The target was a DUF493 domain-containing protein from a Deltaproteobacteria bacterium.

Target sequence: MIDEGVRGFPCFYTFKVFGRRDDAFCERVRAVVAARAGAVALDSVRVRTSEHGKYLCISILTHLHSRDQMELIYGDLRAEQDVLLCL

Starting antibody Fv, with heavy (HC) and light (LC) chains each numbered sequentially: VH: EVQLVESGGGVVQPGGSLRLSCVASGFTVRESHMNWVRQAPGKGLEWVAFVIRNVGITYYAESVRGRFTISRDDSKNTVFLQMDSLRPEDTAIYYCAKSNVEFDDSGELVVDNHWGQGTLVTVSS VL: QSALTQPASVSGSPGQSITISCTGTSSVNLGNKGVSWYRQHPGEAPKAIIFDVSLRLSGISNRFSGSKFGNTASLTISGLQAEDEADYYCAAKLFVGDHLFGGGTKVTVL

Predicted starting complex, target first:
């Protein structure tokens, strides 16, 4: 597992995205990442739900080729209304 | 105990520059999302700048974009705000703030928010 | 102008309940956005009290509650006390980055 600090590219990096539970939220977040990074395998996506099911944390393991790509993905995630926080 | 201490404020003429510092203790700056928020005298709060934990991607309010730069020095556990081309409307108390949201091991949402005491910047002739 | 509209002031007597509104403007529709609330006592830094509409931060009295309906979020303070006299700000987006603050509401305890 590559640490959260990125030392060089290409690398594997995990985006963590918080939002409220919504039937389509996980797929919406996956699609945002995939638009910049290409195919994101199903087993690269992990979902954690808060105790009462109100919140989701979505982790997406992504093969990044440049810092520009990372910045574009963060920008797109921050622009999503349903995203409460990007980690 | 989490503490944030801002410094570097002062009086400067329009067009001048200042560099603000925010020294943190009780947590690691690199591992936190860090913000600058300002408050003009007698006015409300305005977010200014933000740096994402670890990767260091930065964002700015439109009112300061191109003039202000947020940065951090992990070895000194410090966040900076470089302010260039200062205008009278930049006159404010500048606060450094830390925020984080995460699930703990039991699945409870943990929300963390701390502010420094602020440092005053006055831009006038 | 502020991205979010708050009344300039709200007052109440000790023991009463008051409500502070926070309404999206033409430039900001609250929609599904997280709304947070901050309290600032005179001469002090702001402090977050409510996260994502209704979640109180640690140490915040259950006299404080939040709600949202349509384009308006509300902070309610029940059992009003002298220490509640402060400025209150709503913010769209959460603690991390890109906060769009309301103009603030001064709460006066009569």
């Amino acid at each position: 597992m590559i640490d959260e600090g990125v030392r060089g590219f290409p690398c594997f990096y995990t985006f963590k995205v918080f939002g409220r539970r919504d039937d389509a939220f996980c797929e919406r977040v996956r699609a945002v990442v995939a638009a910049r990074a290409g195919a994101v395998a199903l087993d690269s996506v992990r979902v954690r739900t808060s105790e009462h099911g109100k919140y989701l944390c979505i982790s997406i393991l992504t093969h990044l080729h440049s810092r520009d790509q990372m910045e574009l993905i963060y920008g797109d995630l921050r622009a999503e209304q349903d995203v409460l926080l990007c980690l | 105990e989490v503490q944030l201490v801002e410094s570097g404020g002062g009086v400067v003429q329009p067009g001048g520059s200042l560099r603000l510092s925010c020294v943190a203790s009780g947590f690691t700056v690199r591992e936190s999302h860090m913000n600058w928020v300002r408050q003009a005298p007698g006015k409300g709060l305005e977010w200014v700048a933000f740096v994402i934990r670890n990767v260091g991607i930065t964002y700015y309010a439109e009112s300061v974009r191109g003039r202000f730069t947020i940065s951090r020095d992990d070895s000194k556990n410090t966040v900076f705000l470089q302010m260039d081309s200062l205008r009278p409307e930049d006159t404010a108390i500048y606060y450094c703030a830390k925020s984080n949201v995460e699930f703990d091991d039991s699945g409870e949402l943990v929300v963390d928010n701390h502010w420094g005491q602020g440092t005053l910047v006055t831009v006038s002739s | 102008q502020s991205a979010l509209t708050q009344p300039a002031s709200v007052s109440g007597s000790p023991g009463q309940s008051i409500t502070i509104s926070c309404t999206g403007t033409s430039s900001v529709n609250l929609g599904n956005k997280g709304v947070s609330w901050y309290r600032q006592h005179p001469g002090e830094a702001p402090k977050a009290i409510i996260f994502d509409v209704s979640l109180r931060l640690s140490g915040i009295s259950n006299r404080f509650s939040g709600s949202k309906f349509g384009n308006t979020a509300s902070l309610t303070i029940s059992g009003l006390q002298a220490e509640d006299e402060a400025d209150y700000y709503c913010a769209a987006k959460l603690f991390v980055g890109d906060h769009l603050f309301g103009g603030g509401t001064k709460v006066t305890v009569l």

All structures and binding outcomes described here were computed, not measured.

The first design combined HC Val55Arg, HC Gly107Arg and LC Val96Leu. In the starting Fv, the initial reference, HC Val55 contacted target Tyr13, Met70, Tyr74 and Arg67, HC Gly107 formed a backbone hydrogen bond with target Glu51, and LC Val96 touched target Leu85. The variant's predicted affinity was far lower. No reliable binding mode emerged; arginine may have suited neither site, but the individual effects were unresolved.

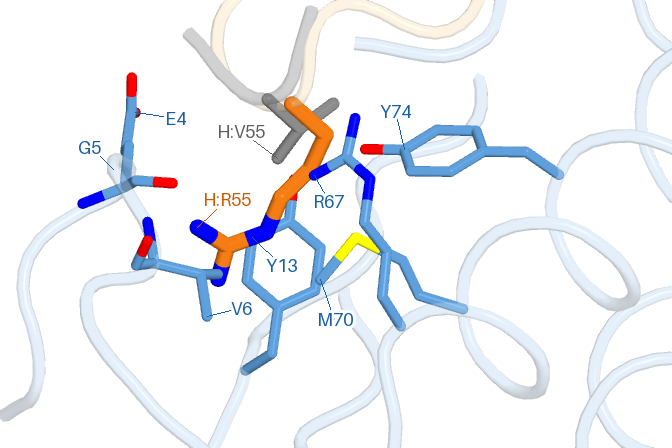
HC Val55Arg overlaid on the reference pose (old side chain gray, new orange), with target Tyr13, Arg67, Met70 and Tyr74 in blue. Throughout, dashed lines are the polar contacts of just the one model drawn; the text goes by what most predictions agree on, which may be fewer bonds.

HC Ile57Leu altered a residue resting against target Met70, Glu71 and Tyr74. Introducing it lowered predicted affinity. Leucine lost the Met70 contact, suggesting that this helical surface was better matched by isoleucine's branching.

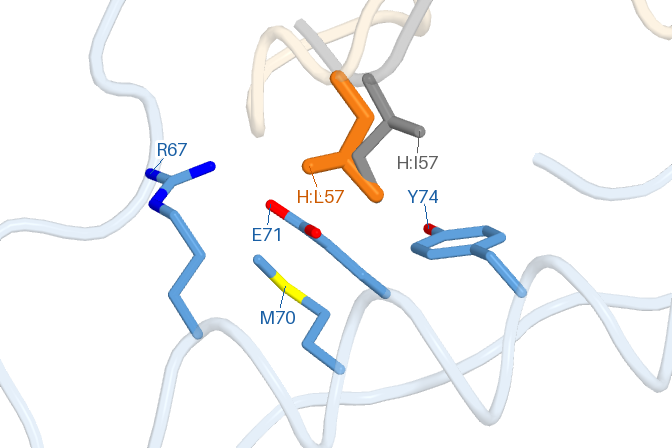
HC Ile57Leu with target Met70, Glu71 and Tyr74.

LC Val96Ile enlarged a CDR-L3 residue that touched target Leu85. Computationally, this design bound comparably to the reference and was not retained. Isoleucine made no persistent target contact, so the original contact probably contributed little.

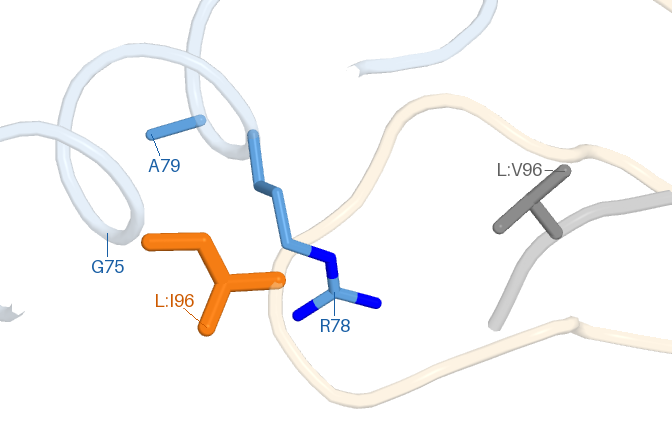
LC Val96Ile with target Gly75, Arg78 and Ala79.

HC Val101Leu was paired with LC Phe95Lys. The valine contacted target Phe18 and Leu85, whereas the phenylalanine had no stable target partner. Predicted affinity was higher, and this design became the reference. Leucine additionally reached target Leu84, and lysine lay against target Arg78 and Ala79 despite the like charge. LC Lys93 gained contacts with target Val83 and Leu84, while LC Asp98 lost its salt bridge to target Arg78. Fuller hydrophobic coverage may have helped, although neither substitution was tested alone.

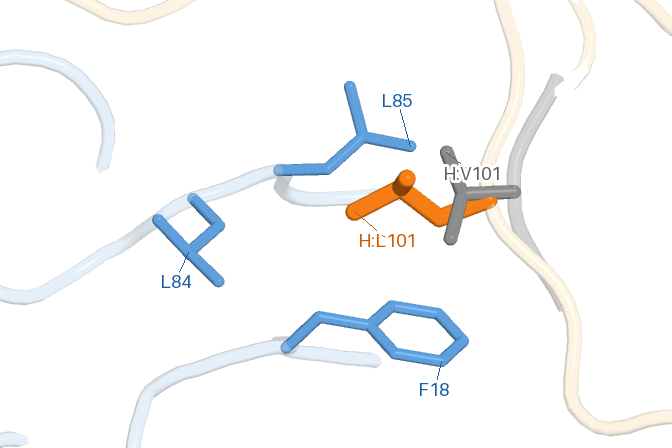
HC Val101Leu with target Phe18, Leu84 and Leu85.

HC Asn54Lys changed a CDR-H2 residue that only grazed target Glu4 and Gly5. The substitution left predicted affinity about the same and was not kept. Lysine merely brushed target Asp3 and Gly5, apparently too loosely to exploit the acidic loop.

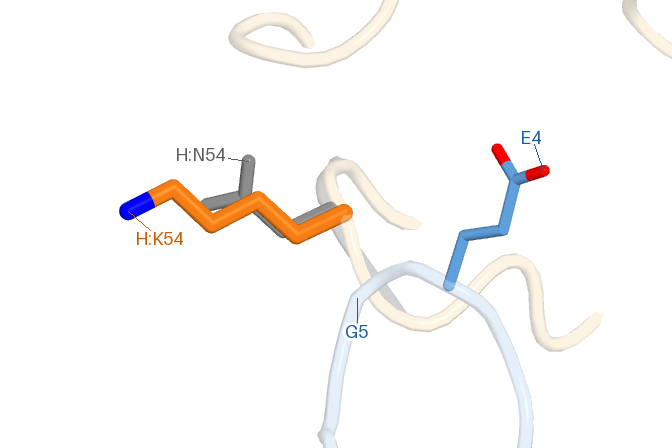
HC Asn54Lys with target Glu4 and Gly5.

The next design carried HC Phe103Tyr, HC Asp104Ile and LC Ser54Ala. The CDR-H3 phenylalanine nestled among target Phe18, Arg48, Ser50, Tyr55, Leu56 and Cys57; the aspartate and serine lightly touched target Arg48 and Lys54, respectively. In the model, binding compared unfavorably with the reference. Tyrosine contacted only target Phe18 and Leu87, and the other new residues made no lasting contact. The pocket may have accommodated the added hydroxyl poorly.

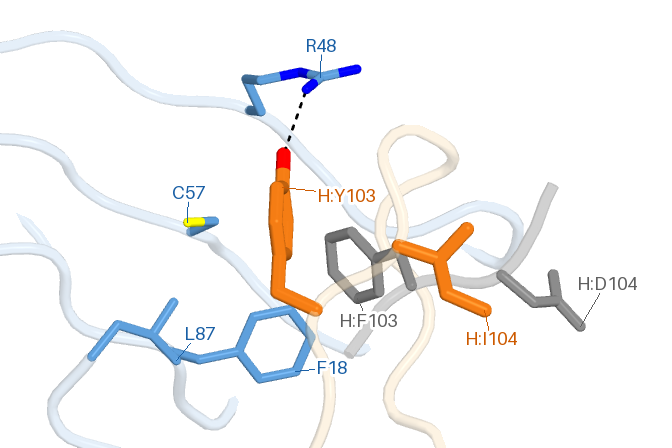
HC Phe103Tyr and HC Asp104Ile with target Phe18, Arg48, Cys57 and Leu87.

HC Arg30Lys and LC Asn32Tyr replaced an arginine salt-bridged to target Asp3 and an asparagine touching target Gln81. Predicted affinity was essentially unchanged, and the reference stood. Lysine lost the bridge and approached the like-charged target Arg7, while the tyrosine backbone hydrogen-bonded to target Arg20. Either the bridge was dispensable or the effects offset each other.

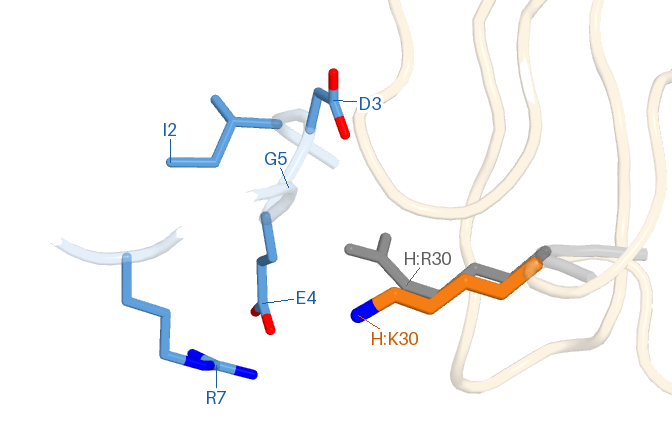
HC Arg30Lys with target Asp3, Glu4 and Arg7.

HC Tyr59His was combined with HC Leu109Ile. The tyrosine lay against target Arg78, and the leucine against target Phe18 and Tyr55. Introducing the pair lowered predicted affinity. Both positions kept their partners, and histidine added a hydrogen bond to target Arg78, but HC Phe103 lost target Tyr55 and HC Arg30 lost target Asp3. The cost may therefore have been indirect.

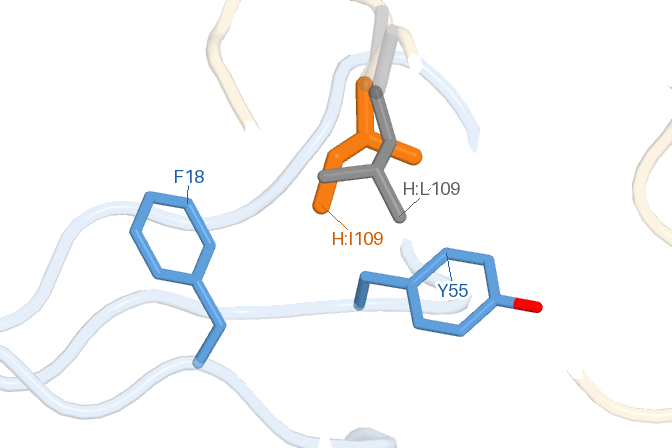
HC Leu109Ile with target Phe18 and Tyr55.

LC Leu94Ile altered a residue whose backbone hydrogen-bonded to target Gln81. Computed binding was comparable, leaving the reference in place. Isoleucine had no consistent target contact, while HC Arg30 gained a hydrogen bond to the target Glu4 backbone, possibly compensating.

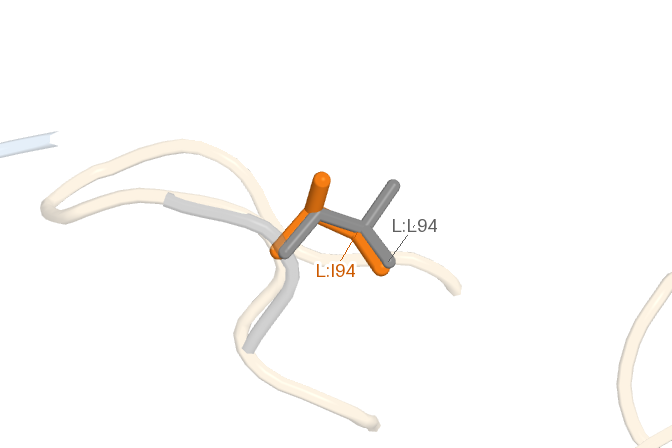
LC Leu94Ile, with no target residue near enough to be shown.

HC Glu108Asn, HC Leu109Met and LC Asp52Asn were introduced together. The glutamate touched target His52, and the leucine target Phe18 and Tyr55. The CDR-L2 aspartate formed a salt bridge with target Arg20, hydrogen-bonded to Tyr55 and touched Leu84. Predicted affinity was far lower. The binder shifted: HC Asn108 disengaged, HC Met109 kept only target Tyr55, and LC Asn52 kept only target Leu84. Neutralizing the aspartate plausibly contributed, though its effect was not isolated.

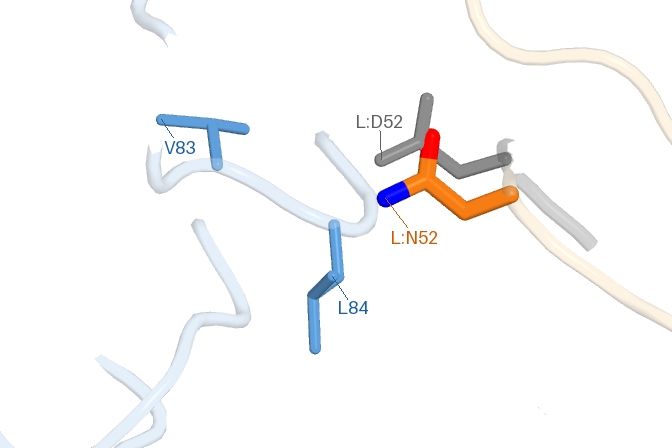
LC Asp52Asn with target Val83 and Leu84.

LC Gly97Ala added a methyl group where CDR-L3 skimmed target Arg78. It raised predicted affinity and was carried into the reference. Alanine itself remained marginal, but HC Phe50 now met target Arg78 and LC Asn32 gained hydrogen bonds to target Arg20. LC Lys95 lost its charge repulsion with target Arg78, although some packing against target Leu84 also disappeared. Alanine, being less flexible than glycine, may have acted through loop conformation.

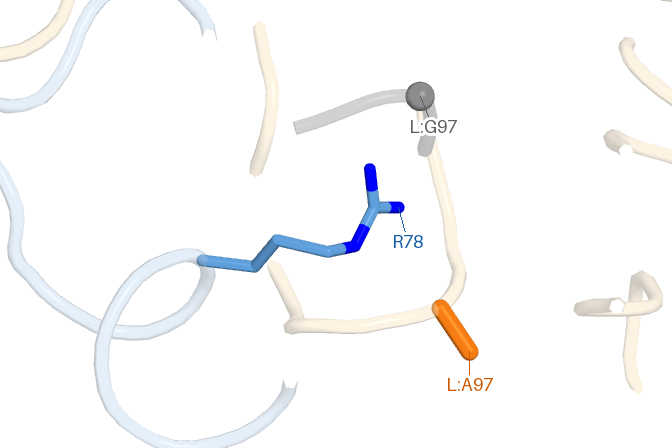
LC Gly97Ala with target Arg78.

HC Phe50Trp and LC Asn32Thr replaced the phenylalanine beside target Arg78 and the asparagine hydrogen-bonded to target Arg20 and Gln81. Computationally, this design bound far less favorably than the reference. Tryptophan contacted target Leu85 instead, and threonine still touched target Gln81 but lost the hydrogen bonds. Either the bulkier ring or the lost polar interactions could have been responsible.

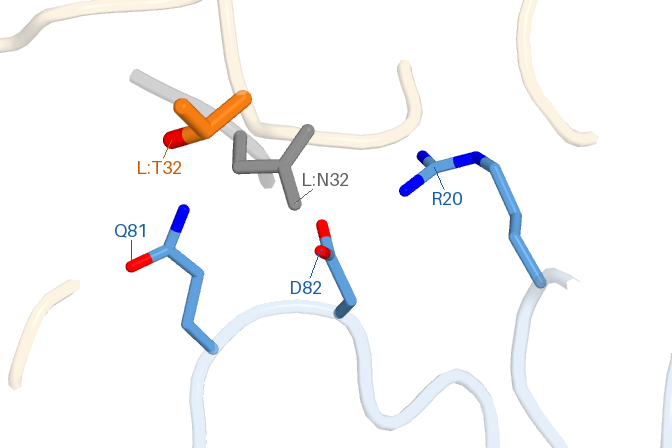
LC Asn32Thr with target Arg20, Gln81 and Asp82.

HC Asn100Asp placed a charge at a CDR-H3 position bordering target Leu85 and Leu87. Predicted affinity was lower than that of the reference. Aspartate grazed only Leu85, and LC Lys93 lost its hydrogen bond to the target Val83 backbone. A carboxylate was probably costly to desolvate beside this hydrophobic strand.

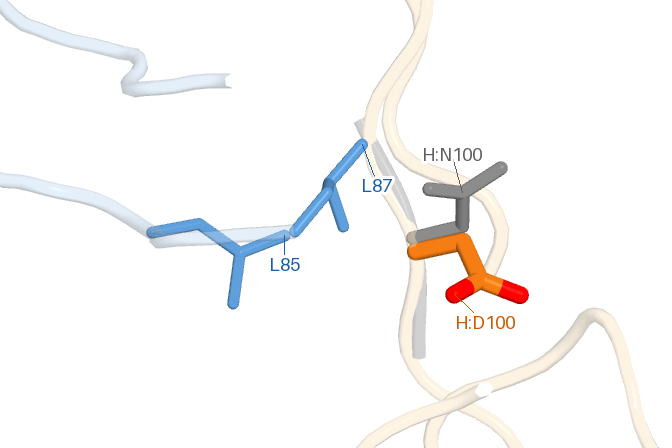
HC Asn100Asp with target Leu85 and Leu87.

LC Val53Asp changed a CDR-L2 residue lacking any sustained target contact. The substitution kept predicted affinity about level and was not adopted. Aspartate formed a salt bridge with target Arg20, but LC Asn32 lost its hydrogen bonds to that arginine, suggesting an exchange of partners without net benefit.

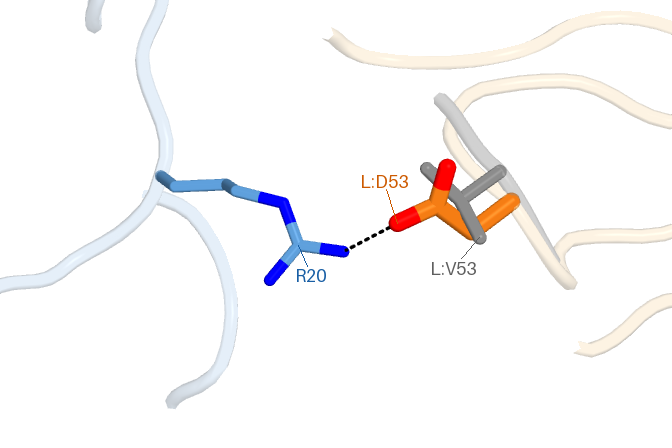
LC Val53Asp with target Arg20.

HC His33Arg was paired with HC Phe103His. The CDR-H1 histidine contacted target Leu85 and Leu87 and hydrogen-bonded to the Cys86 backbone; the phenylalanine occupied the pocket beside target Phe18. Modelled binding was much less favorable. Arginine retained only target Leu85, and the new histidine scarcely reached target Arg48. Both sites lost packing, consistent with a poor fit of more polar side chains to these surfaces.

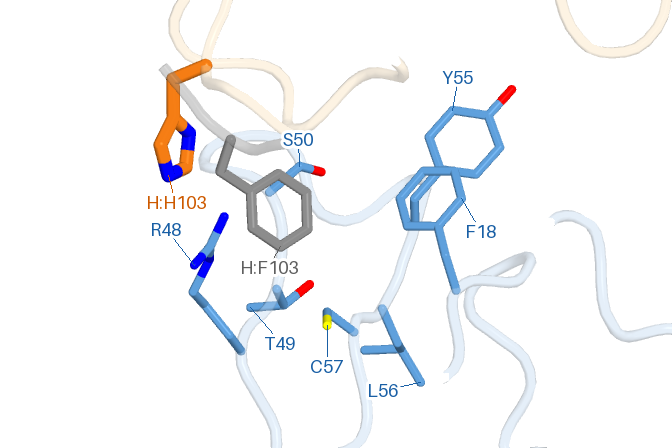
HC Phe103His with target Phe18, Arg48, Tyr55 and Cys57.

Another design combined HC Ile57Leu, LC Gly34Leu and LC Asp52Trp. The isoleucine contacted target Met70, Glu71 and Tyr74, the glycine bordered target Arg20 and Leu84, and the aspartate engaged target Arg20, Tyr55 and Leu84. Predicted affinity was far lower, and the binder could not be placed reliably. HC Ile57Leu had already been unfavorable alone; the LC substitutions probably added crowding while removing a charge pair.

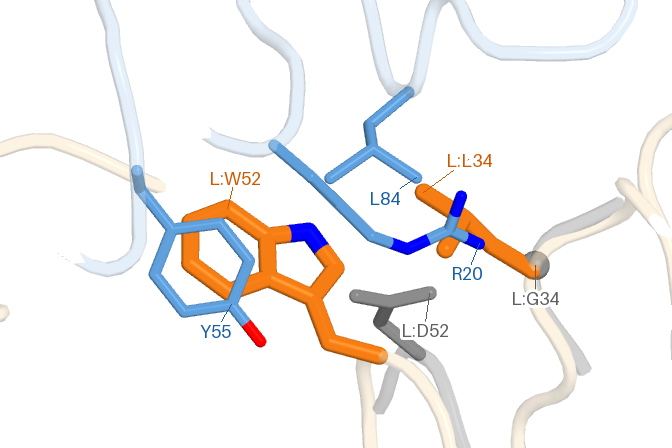
LC Asp52Trp and LC Gly34Leu overlaid on the reference pose, with target Arg20, Tyr55 and Leu84.

HC Ile52Met, HC Glu102Lys and LC Ser54Asp were made together. The isoleucine contacted target Tyr74, the glutamate grazed target Phe18, and the serine had no regular target partner. Introducing them raised predicted affinity, and all were retained. Methionine and lysine kept their predecessors' contacts, while aspartate formed a salt bridge with target Lys54. A repulsion between HC Glu108 and target Glu51 also disappeared. Better charge complementarity was a plausible cause, but no single substitution could be credited.

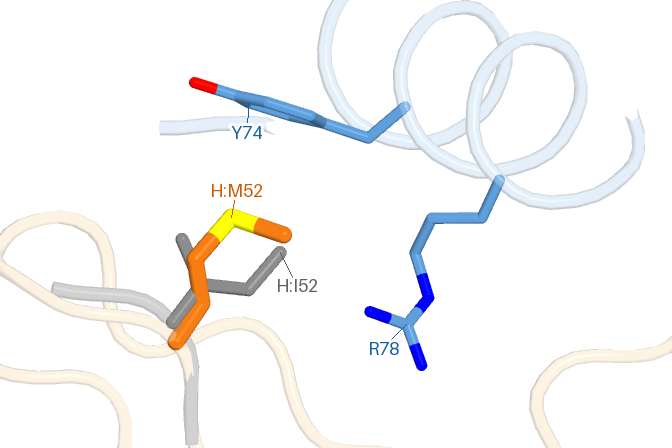
HC Ile52Met with target Tyr74 and Arg78.

This design was the best overall, with a confidently modelled interface and far better predicted binding than the starting Fv. It carried HC Ile52Met, Val101Leu and Glu102Lys, and LC Ser54Asp, Phe95Lys and Gly97Ala.

Final sequence: VH: EVQLVESGGGVVQPGGSLRLSCVASGFTVRESHMNWVRQAPGKGLEWVAFVMRNVGITYYAESVRGRFTISRDDSKNTVFLQMDSLRPEDTAIYYCAKSNLKFDDSGELVVDNHWGQGTLVTVSS VL: QSALTQPASVSGSPGQSITISCTGTSSVNLGNKGVSWYRQHPGEAPKAIIFDVDLRLSGISNRFSGSKFGNTASLTISGLQAEDEADYYCAAKLKVADHLFGGGTKVTVL

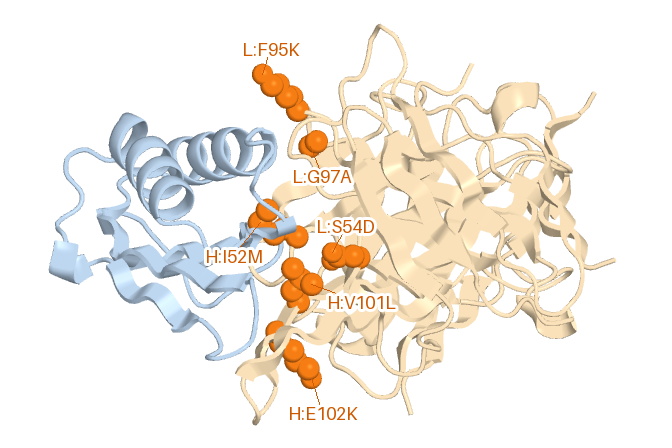
The final complex, with the target pale blue, the binder pale orange and substituted side chains as orange spheres.

Overall, the predictions favored hydrophobic coverage of the target's strands: HC Phe103 in the pocket lined by target Phe18, Arg48 and Tyr55 to Cys57, supported by HC Leu101 and Leu109, with HC His33 hydrogen-bonding to the target Cys86 backbone. The target helix bearing Met70 and Tyr74 was suited by nonpolar HC Met52, Val55 and Ile57. On the LC, the favored designs paired Asp52 with target Arg20 and Asp54 with target Lys54, used Asn32 and Lys93 for hydrogen bonds, and had alanine at position 97.

Single substitutions argued against leucine at HC 57 and aspartate at HC 100. Combined substitutions argued, less specifically, against more polar rings at HC 103, arginine at HC 33, 55 or 107, added bulk at HC 50 or LC 34, and replacement of HC Leu109 or LC Asp52. An extra salt bridge brought no predicted gain where existing hydrogen bonds were lost in exchange.